A nanobody against a bacterial cupin domain-containing protein

The surface this nanobody covers is a strand and loop near the N-terminus of a bacterial cupin domain-containing protein, together with a loop near its C-terminus. It mixes positively charged side chains with hydrophobic ones. All structures here are computed, and every effect on binding is a judgment drawn from the predicted interface, not a measurement.

Target sequence: MTLGRTIIRPGKRSPRHRHNTCEEVLYVLRGRVRHSVGEESVVLESGDTLTITAGVFHNAANIGHEDADVIVAYSTGQRDFELEQP

Starting nanobody: QVQLQESGGGLVQAGGSLRLSCAASGSIENIIFMGWYRQAPGKEREFVAGIIYGDIPLYADSVKGRFTISRDNAKNTVYLQMNSLKPEDTAVYYCAVDKHWDFWDDSGLRTDPDYWGQGTQVTVSS

A model of the two together, with the target as the first chain:
Amino acid sequence: MTLGRTIIRPGKRSPRHRHNTCEEVLYVLRGRVRHSVGEESVVLESGDTLTITAGVFHNAANIGHEDADVIVAYSTGQRDFELEQP
Amino acid sequence: QVQLQESGGGLVQAGGSLRLSCAASGSIENIIFMGWYRQAPGKEREFVAGIIYGDIPLYADSVKGRFTISRDNAKNTVYLQMNSLKPEDTAVYYCAVDKHWDFWDDSGLRTDPDYWGQGTQVTVSS
């Protein structure tokens, strides 16, 4: 099990990537993000959660005016990481 | 404030090896990225290698297979093992640290981390 914290500055985004060996759950502490999951996307705000199953490409874009502060949990202690476009 | 202490640079002949170290101190909570950039004379600074989330290595295409990055999370120290060095690897190598995920674009190209070391010279003679 891995617990982490990710901060994304206004107008910025994380790269599209996936984890083939684990699930990911995130909780938005603060901010407003558009989170892609496969070919879909969803807008998340403070207090929202999202579960991402293993093998699904995803990223987060901060569409708000403040830092997006997100808690992330992974179902493994040895997560893999694969960029969609290496 | 994050303070970065680099070591391990020097002069080496082509084909040789060097190991760089960078230790982070100060406000080290929530560090998401630790890594290395380099700048050759007359060129733009470029990403070399880094570790995200404390354990996931990423490499620039120009160093894949030759350089290995690792991290000792207990010491907040990142290491760059540089093998099969070439004259084009000659540069000042900078340790960099970021607490933000957004230093990458969608193609995996690196942006501008918040904290930088003073740099260490690596010179590879032919």
């Amino acid at each position: 099990m891995t617990l982490g914290r990710t901060i994304i500055r206004p107008g910025k985004r994380s790269p599209r990537h996936r984890h083939n060996t684990c699930e990911e759950v995130l909780y938005v502490l603060r901010g407003r993000v558009r989170h892609s999951v496969g070919e879909e996307s969803v807008v998340l705000e403070s207090g929202d959660t999202l579960t991402i199953t293993a093998g699904v490409f995803h990223n987060a874009a901060n569409i708000g005016h403040e830092d997006a502060d997100v808690i992330v949990a992974y179902s493994t202690g040895q997560r893999d990481f694969e960029l969609e476009q290496p | 404030q994050v303070q970065l202490q680099e070591s391990g640079g020097g002069l080496v002949q082509a084909g040789g090896s060097l190991r760089l170290s960078c230790a982070a101190s100060g406000s080290i909570e929530n560090i998401i990225f630790m890594g290395w950039y380099r700048q050759a004379p007359g060129k733009e600074r470029e990403f070399v290698a880094g570790i995200i989330y404390g354990d996931i290595p990423l490499y620039a295409d120009s160093v894949k297979g030759r350089f290995t990055i690792s991290r000792d999370n207990a010491k907040n120290t990142v290491y760059l093992q540089m093998n099969s060095l070439k004259p084009e690897d000659t540069a000042v190598y900078y340790c960099a640290v970021d607490k933000h995920w957004d230093f990458w674009d969608d193609s995996g190209l690196r942006t501008d981390p918040d904290y930088w070391g003073q740099g260490t010279q690596v010179t590879v003679s032919s």

Residues are numbered sequentially along each chain, not by an antibody scheme. At the start, the binder's CDR3 lies along target Thr6 to Pro15, while its CDR2 meets target Arg79 and Phe81. Each mutant is made from the best design so far and compared with it.

1. The binder with Tyr53Phe in CDR2 and Trp101Asp in CDR3 binds about as well as the starting design: true or false? True, as predicted. Phe53 keeps tyrosine's contact with target Arg79, adds a backbone hydrogen bond to it and reaches target Phe81. Asp101 gives up tryptophan's contacts with target Ile8, Ser14, Pro15 and Phe81, but still touches Thr6 and pairs backbone to backbone with Ile7. Gains and losses may cancel, and neither mutation is kept.

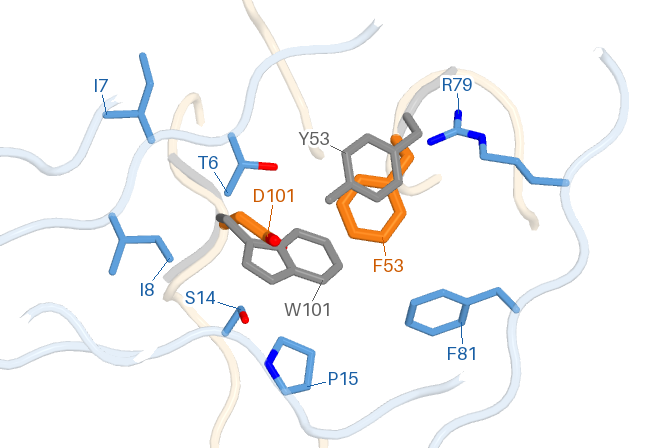
Tyr53Phe and Trp101Asp near target Ile7, Pro15, Arg79 and Phe81, with old side chains gray, new ones orange and target residues blue. Here and below, any dashes link polar atoms that lie close in one sampled model; only those that persist from model to model count as bonds in the text.

2. Tighter or looser binding after Ile32Tyr in CDR1 together with Trp101Asp? Tighter, the model predicts. Ile32 only grazed target Arg5, whereas Tyr32 hydrogen-bonds to its backbone. Asp101 retains just the backbone pairing with target Ile7. The pose shifts, bringing binder Ile52 and Ile56 against target Leu83 and moving Tyr53 from target Arg79 to Phe81. The new hydrogen bond and seating may both help. Both mutations are carried forward.

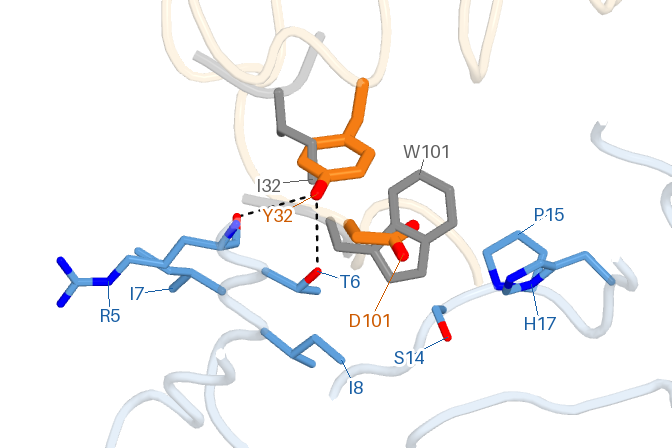
Ile32Tyr and Trp101Asp beside target Arg5, Thr6, Ile7 and Pro15.

3. With Ile56Thr in CDR2 and Asp106His in CDR3, is binding tightened or loosened? Greatly loosened in the prediction, which finds no reliable placement for the binder. Ile56 rested against target Phe81 and Leu83, and Asp106 lay at the edge of target Arg13. A smaller, polar threonine and the loss of a negative charge could each be costly.

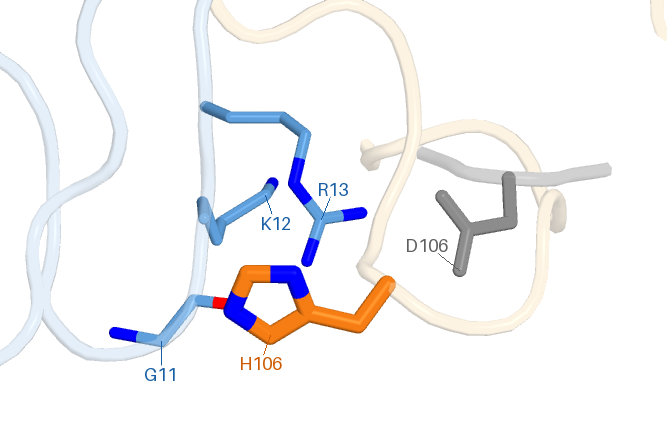
Asp106His near target Lys12 and Arg13, laid onto the earlier pose.

4. What is the net effect of Tyr53Phe combined with Asp105Tyr in CDR3? A large predicted loss, with the binder's position left uncertain. Tyr53 lay against target Pro15 and Phe81, and Asp105 brushed target Arg13. Phe53 was tolerated in mutant 1, which casts suspicion on the bulky, uncharged Tyr105, though the background differs.

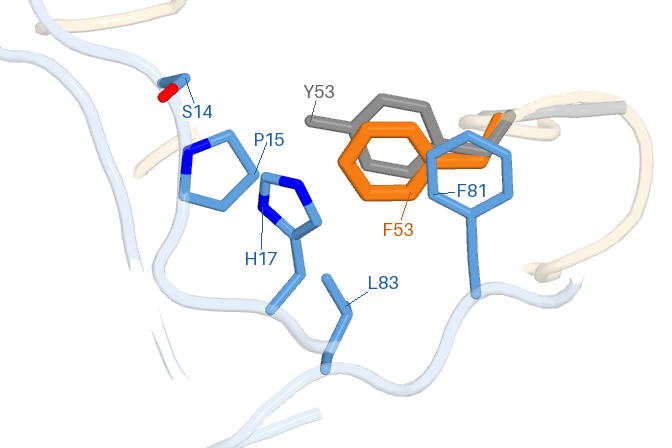
Tyr53Phe near target Pro15, His17 and Phe81, laid onto the earlier pose.

5. Asp105Thr alone leaves binding about the same: true or false? False; the mutant is predicted to bind worse. Threonine loses aspartate's light touch on target Arg13. Binder Ile52 and Ile56 also leave target Leu83, and Asp112 loses its backbone hydrogen bond to target Arg9, while Tyr53 returns to target Arg79. A negative charge near this basic loop may matter more than its slight contact suggests.

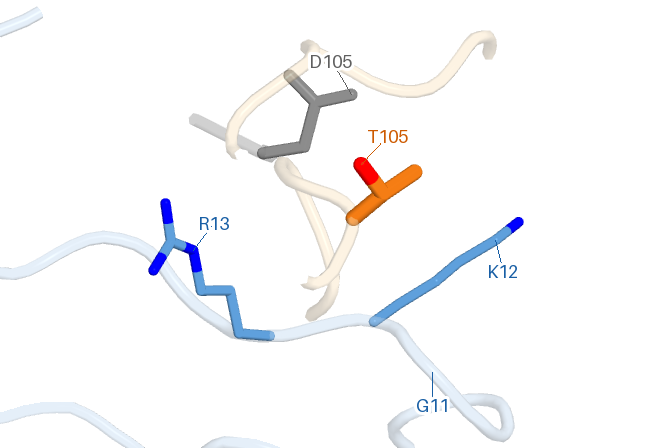
Asp105Thr beside target Gly11, Lys12 and Arg13.

6. Is binding tighter or looser after Gly54Leu in CDR2? Looser by prediction, and the model cannot settle on a pose. Gly54 had no lasting contact with the target, so contacts do not explain this. Glycine may allow a loop shape that leucine resists.

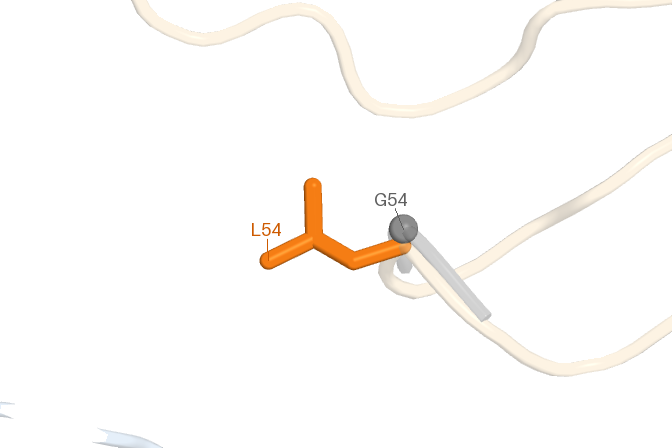
Gly54Leu laid onto the earlier pose, with no target residue close enough to draw.

7. Do Asp102Tyr and Trp104Gln, both in CDR3, tighten or loosen binding? They are predicted to loosen it sharply, leaving no trustworthy complex. Asp102 nestled against target Ile8, formed salt bridges with Arg9 and Lys12, and hydrogen-bonded to both. Trp104 covered target Pro15. The pair removes a well-placed charge and a ring against proline, and either loss could matter.

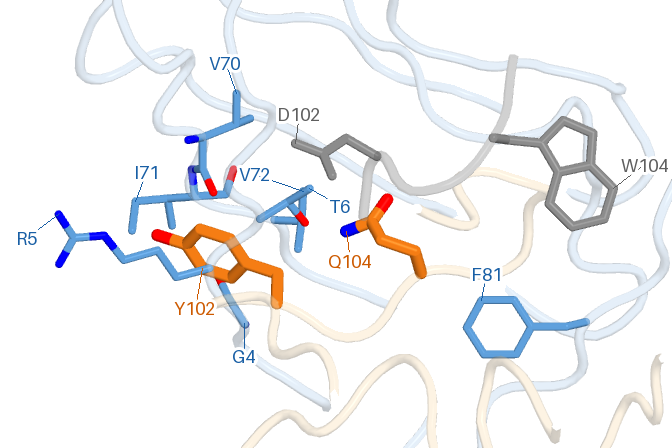
Asp102Tyr and Trp104Gln laid onto the earlier pose, with target Arg5, Thr6, Val72 and Phe81 drawn.

8. What is the net effect of Ile52Leu in CDR2 with Asp114Leu in CDR3? A heavy loss in computed binding, with no dependable pose. Ile52 touched target Leu83, and Asp114 formed a salt bridge with target Arg9. The first swap stays hydrophobic while the second erases a charge, making Asp114Leu the likelier cause, though it is not tested alone.

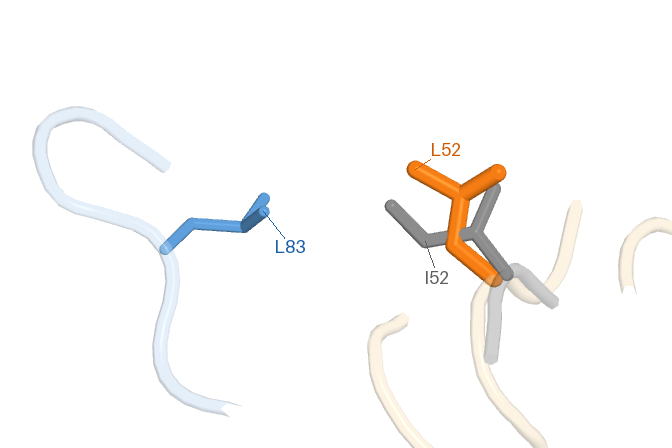
Ile52Leu beside target Leu83, laid onto the earlier pose.

9. The Asp112Asn mutant, altered in CDR3, matches the best design so far: true or false? False; its predicted binding is weaker. Asp112 held target Arg9 through a salt bridge and a backbone hydrogen bond, and Asn112 keeps neither. The pose shifts, and binder Tyr32 loses target Arg5 while Ile52 trades target Leu83 for Phe81. Asparagine is nearly the same size as aspartate, so the missing charge is probably responsible.

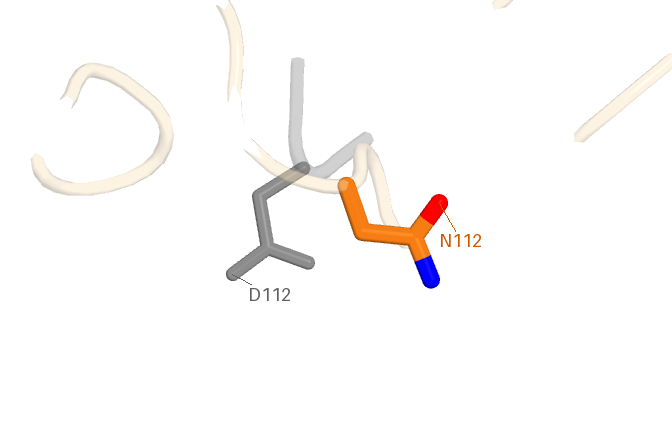
Asp112Asn with the old binder laid onto the new pose and no target residue close enough to draw.

10. Tighter or looser after Tyr53Trp with Phe103Gly in CDR3? Neither, really, according to the model. In a shifted pose, Trp53 leaves target Pro15 and Phe81 for Thr2, Leu3, Gly4, Val72, Tyr74 and Arg79. Gly103 loses phenylalanine's glancing contact with target Lys12 and Arg13. The binder also gives up its Arg5 hydrogen bond and Leu83 contacts on the target, perhaps offsetting the new packing. Neither mutation is kept.

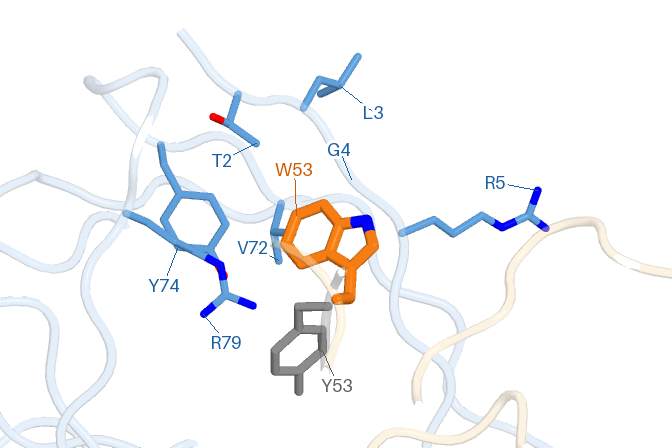
Tyr53Trp among target Leu3, Val72, Tyr74 and Arg79, with the old binder laid onto the new pose.

11. With Asp101Glu and Asp112Phe, is binding tightened or loosened? Much loosened, by the look of the prediction, which yields no convincing pose. Asp101 paired with the backbone of target Ile7, and Asp112 gripped target Arg9. Losing that charge fits mutant 9, although the longer glutamate may add to the cost.

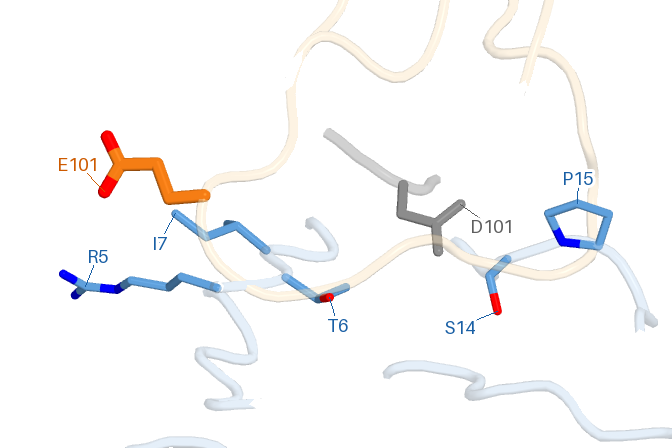
Asp101Glu near target Thr6, Ile7 and Ser14, laid onto the earlier pose.

12. What is the net effect of Tyr32Lys with Ser107Asp in CDR3? A net gain in predicted binding. Lys32 hydrogen-bonds to the backbone of target Arg5, as tyrosine did, and binder Asp101 gains a hydrogen bond to the backbone of target Ile7. Neither serine nor aspartate at 107 holds a contact, though the added charge may suit the basic surface from a distance. The credit cannot be divided, and both mutations are carried forward.

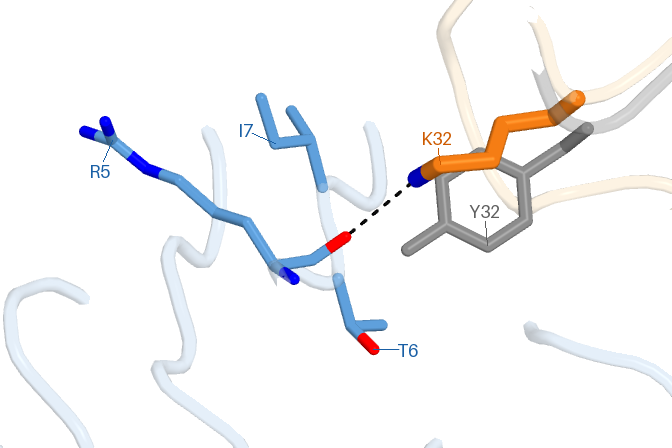
Tyr32Lys beside target Arg5, Thr6 and Ile7.

13. Asp102Tyr with Asp105Asn leaves binding about equal: true or false? False; predicted binding is far worse, and the pose is unresolved. Asp102 sat against target Ile8, Arg9 and Lys12, with a salt bridge and hydrogen bond to Arg9, while Asp105 skimmed target Arg13. Both replacements are neutral, which probably weakens the attraction to this positive loop.

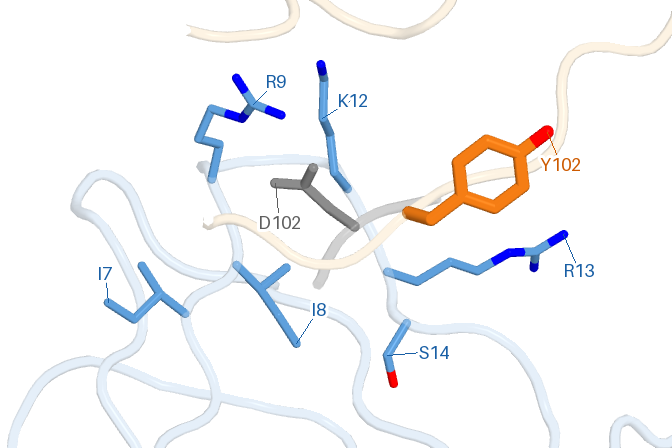
Asp102Tyr near target Ile8, Arg9 and Lys12, laid onto the earlier pose.

14. Tighter or looser after Asp102Ile and Asp105Arg? Far looser, the model suggests, with no credible docking. Isoleucine cannot reproduce Asp102's salt bridge to target Arg9, and arginine puts a positive charge where Asp105 bordered target Arg13. Lost attraction and added repulsion are both plausible.

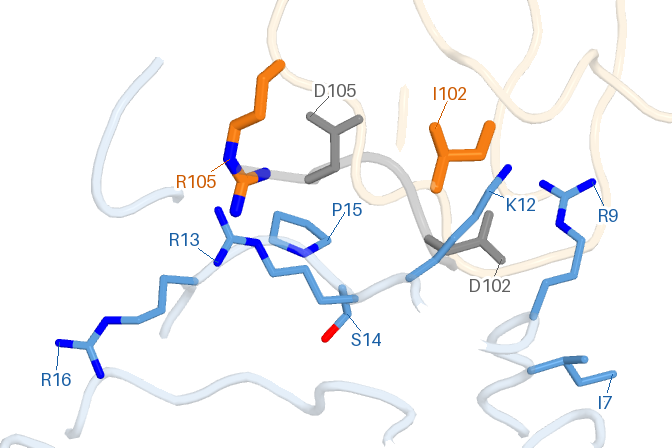
Asp102Ile and Asp105Arg near target Arg9, Lys12 and Arg13, laid onto the earlier pose.

15. Do Phe103Asp and Asp106Ser tighten or loosen binding? They loosen it greatly in the model. Residue 103 leaves target Pro15 to form salt bridges with Arg9 and Lys12. Ser106 loses aspartate's bridge to target Arg13 and only grazes Gln85. As the pose shifts, binder Asp98 loses target Arg9, His100 loses target Ile7 and Ile52 loses target Leu83. The new salt bridges apparently do not repay the ones displaced and the lost packing.

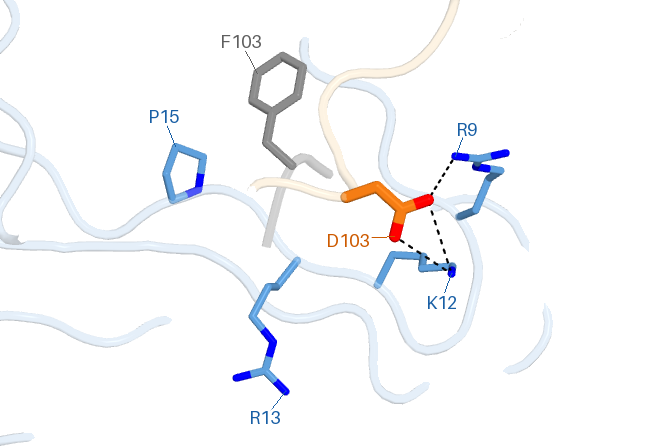
Phe103Asp among target Arg9, Lys12, Arg13 and Pro15.

16. What is the net effect of Tyr53Trp alone? A predicted gain. Tyr53 touched only target Phe81, while the larger indole ring also reaches Pro15 and His17, probably filling that surface better. Mutant 10 had the same tryptophan, but with Gly103, an earlier background and a different pose. Tyr53Trp is carried forward.

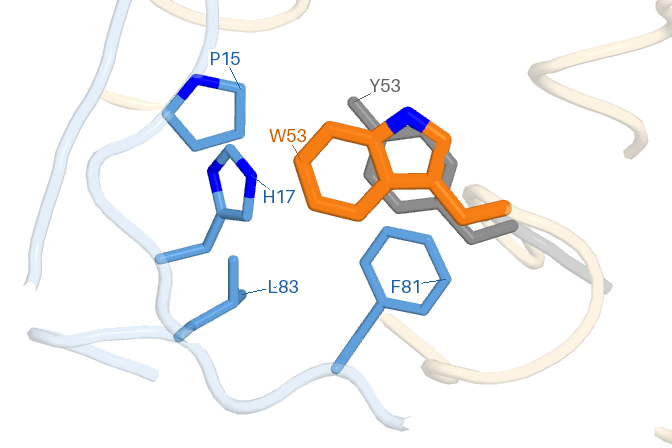
Tyr53Trp beside target Pro15, His17, Phe81 and Leu83.

17. Arg110Ser in CDR3 leaves binding about the same: true or false? True, as modelled. Arg110 had no stable contact, whereas Ser110 makes a backbone hydrogen bond to target Lys12. Binder Asp102 gains a salt bridge to that lysine as Asp112 loses one, and Ile52 slips off target Leu83. The exchanges seem to balance, and the mutation is not kept.

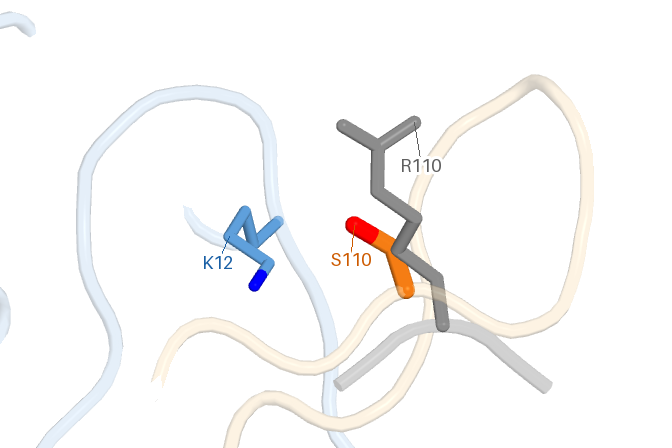
Arg110Ser beside target Lys12.

The best design overall is mutant 16, which differs from the start by Ile32Lys, Tyr53Trp, Trp101Asp and Ser107Asp. It is predicted to bind far better than the starting nanobody, with a confidently modelled interface.

Final nanobody: QVQLQESGGGLVQAGGSLRLSCAASGSIENIKFMGWYRQAPGKEREFVAGIIWGDIPLYADSVKGRFTISRDNAKNTVYLQMNSLKPEDTAVYYCAVDKHDDFWDDDGLRTDPDYWGQGTQVTVSS

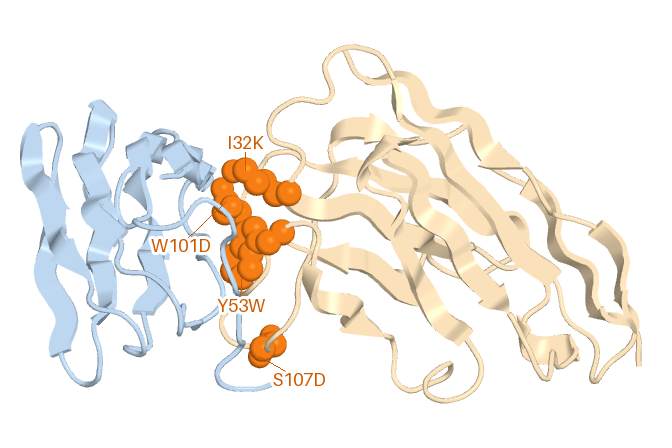
The final complex, with the target pale blue, the binder pale orange and side chains that differ from the start as orange spheres.

What does this target want from a binder? The predictions favor an acidic CDR3 facing target Arg9, Lys12 and Arg13, with aspartates at binder positions 98, 102, 105, 106, 112 and 114. Single mutations support the charges at 105 and 112, the evidence for 102, 106 and 114 comes from pairs, and 98 rests on its modelled salt bridge. Along the target's strand, they favor backbone pairing between binder 101 and Ile7, which needs no large side chain, and a hydrogen-bond donor at binder 32 that reaches the Arg5 backbone.

The predictions also favor a hydrophobic cover for target Pro15, His17, Phe81 and Leu83, supplied by tryptophan at binder 53, isoleucines at 52 and 56, and aromatic rings at 103 and 104. They argue against neutralizing or reversing the contacting aspartates, putting leucine in place of Gly54, or seeking new salt bridges at the expense of established contacts.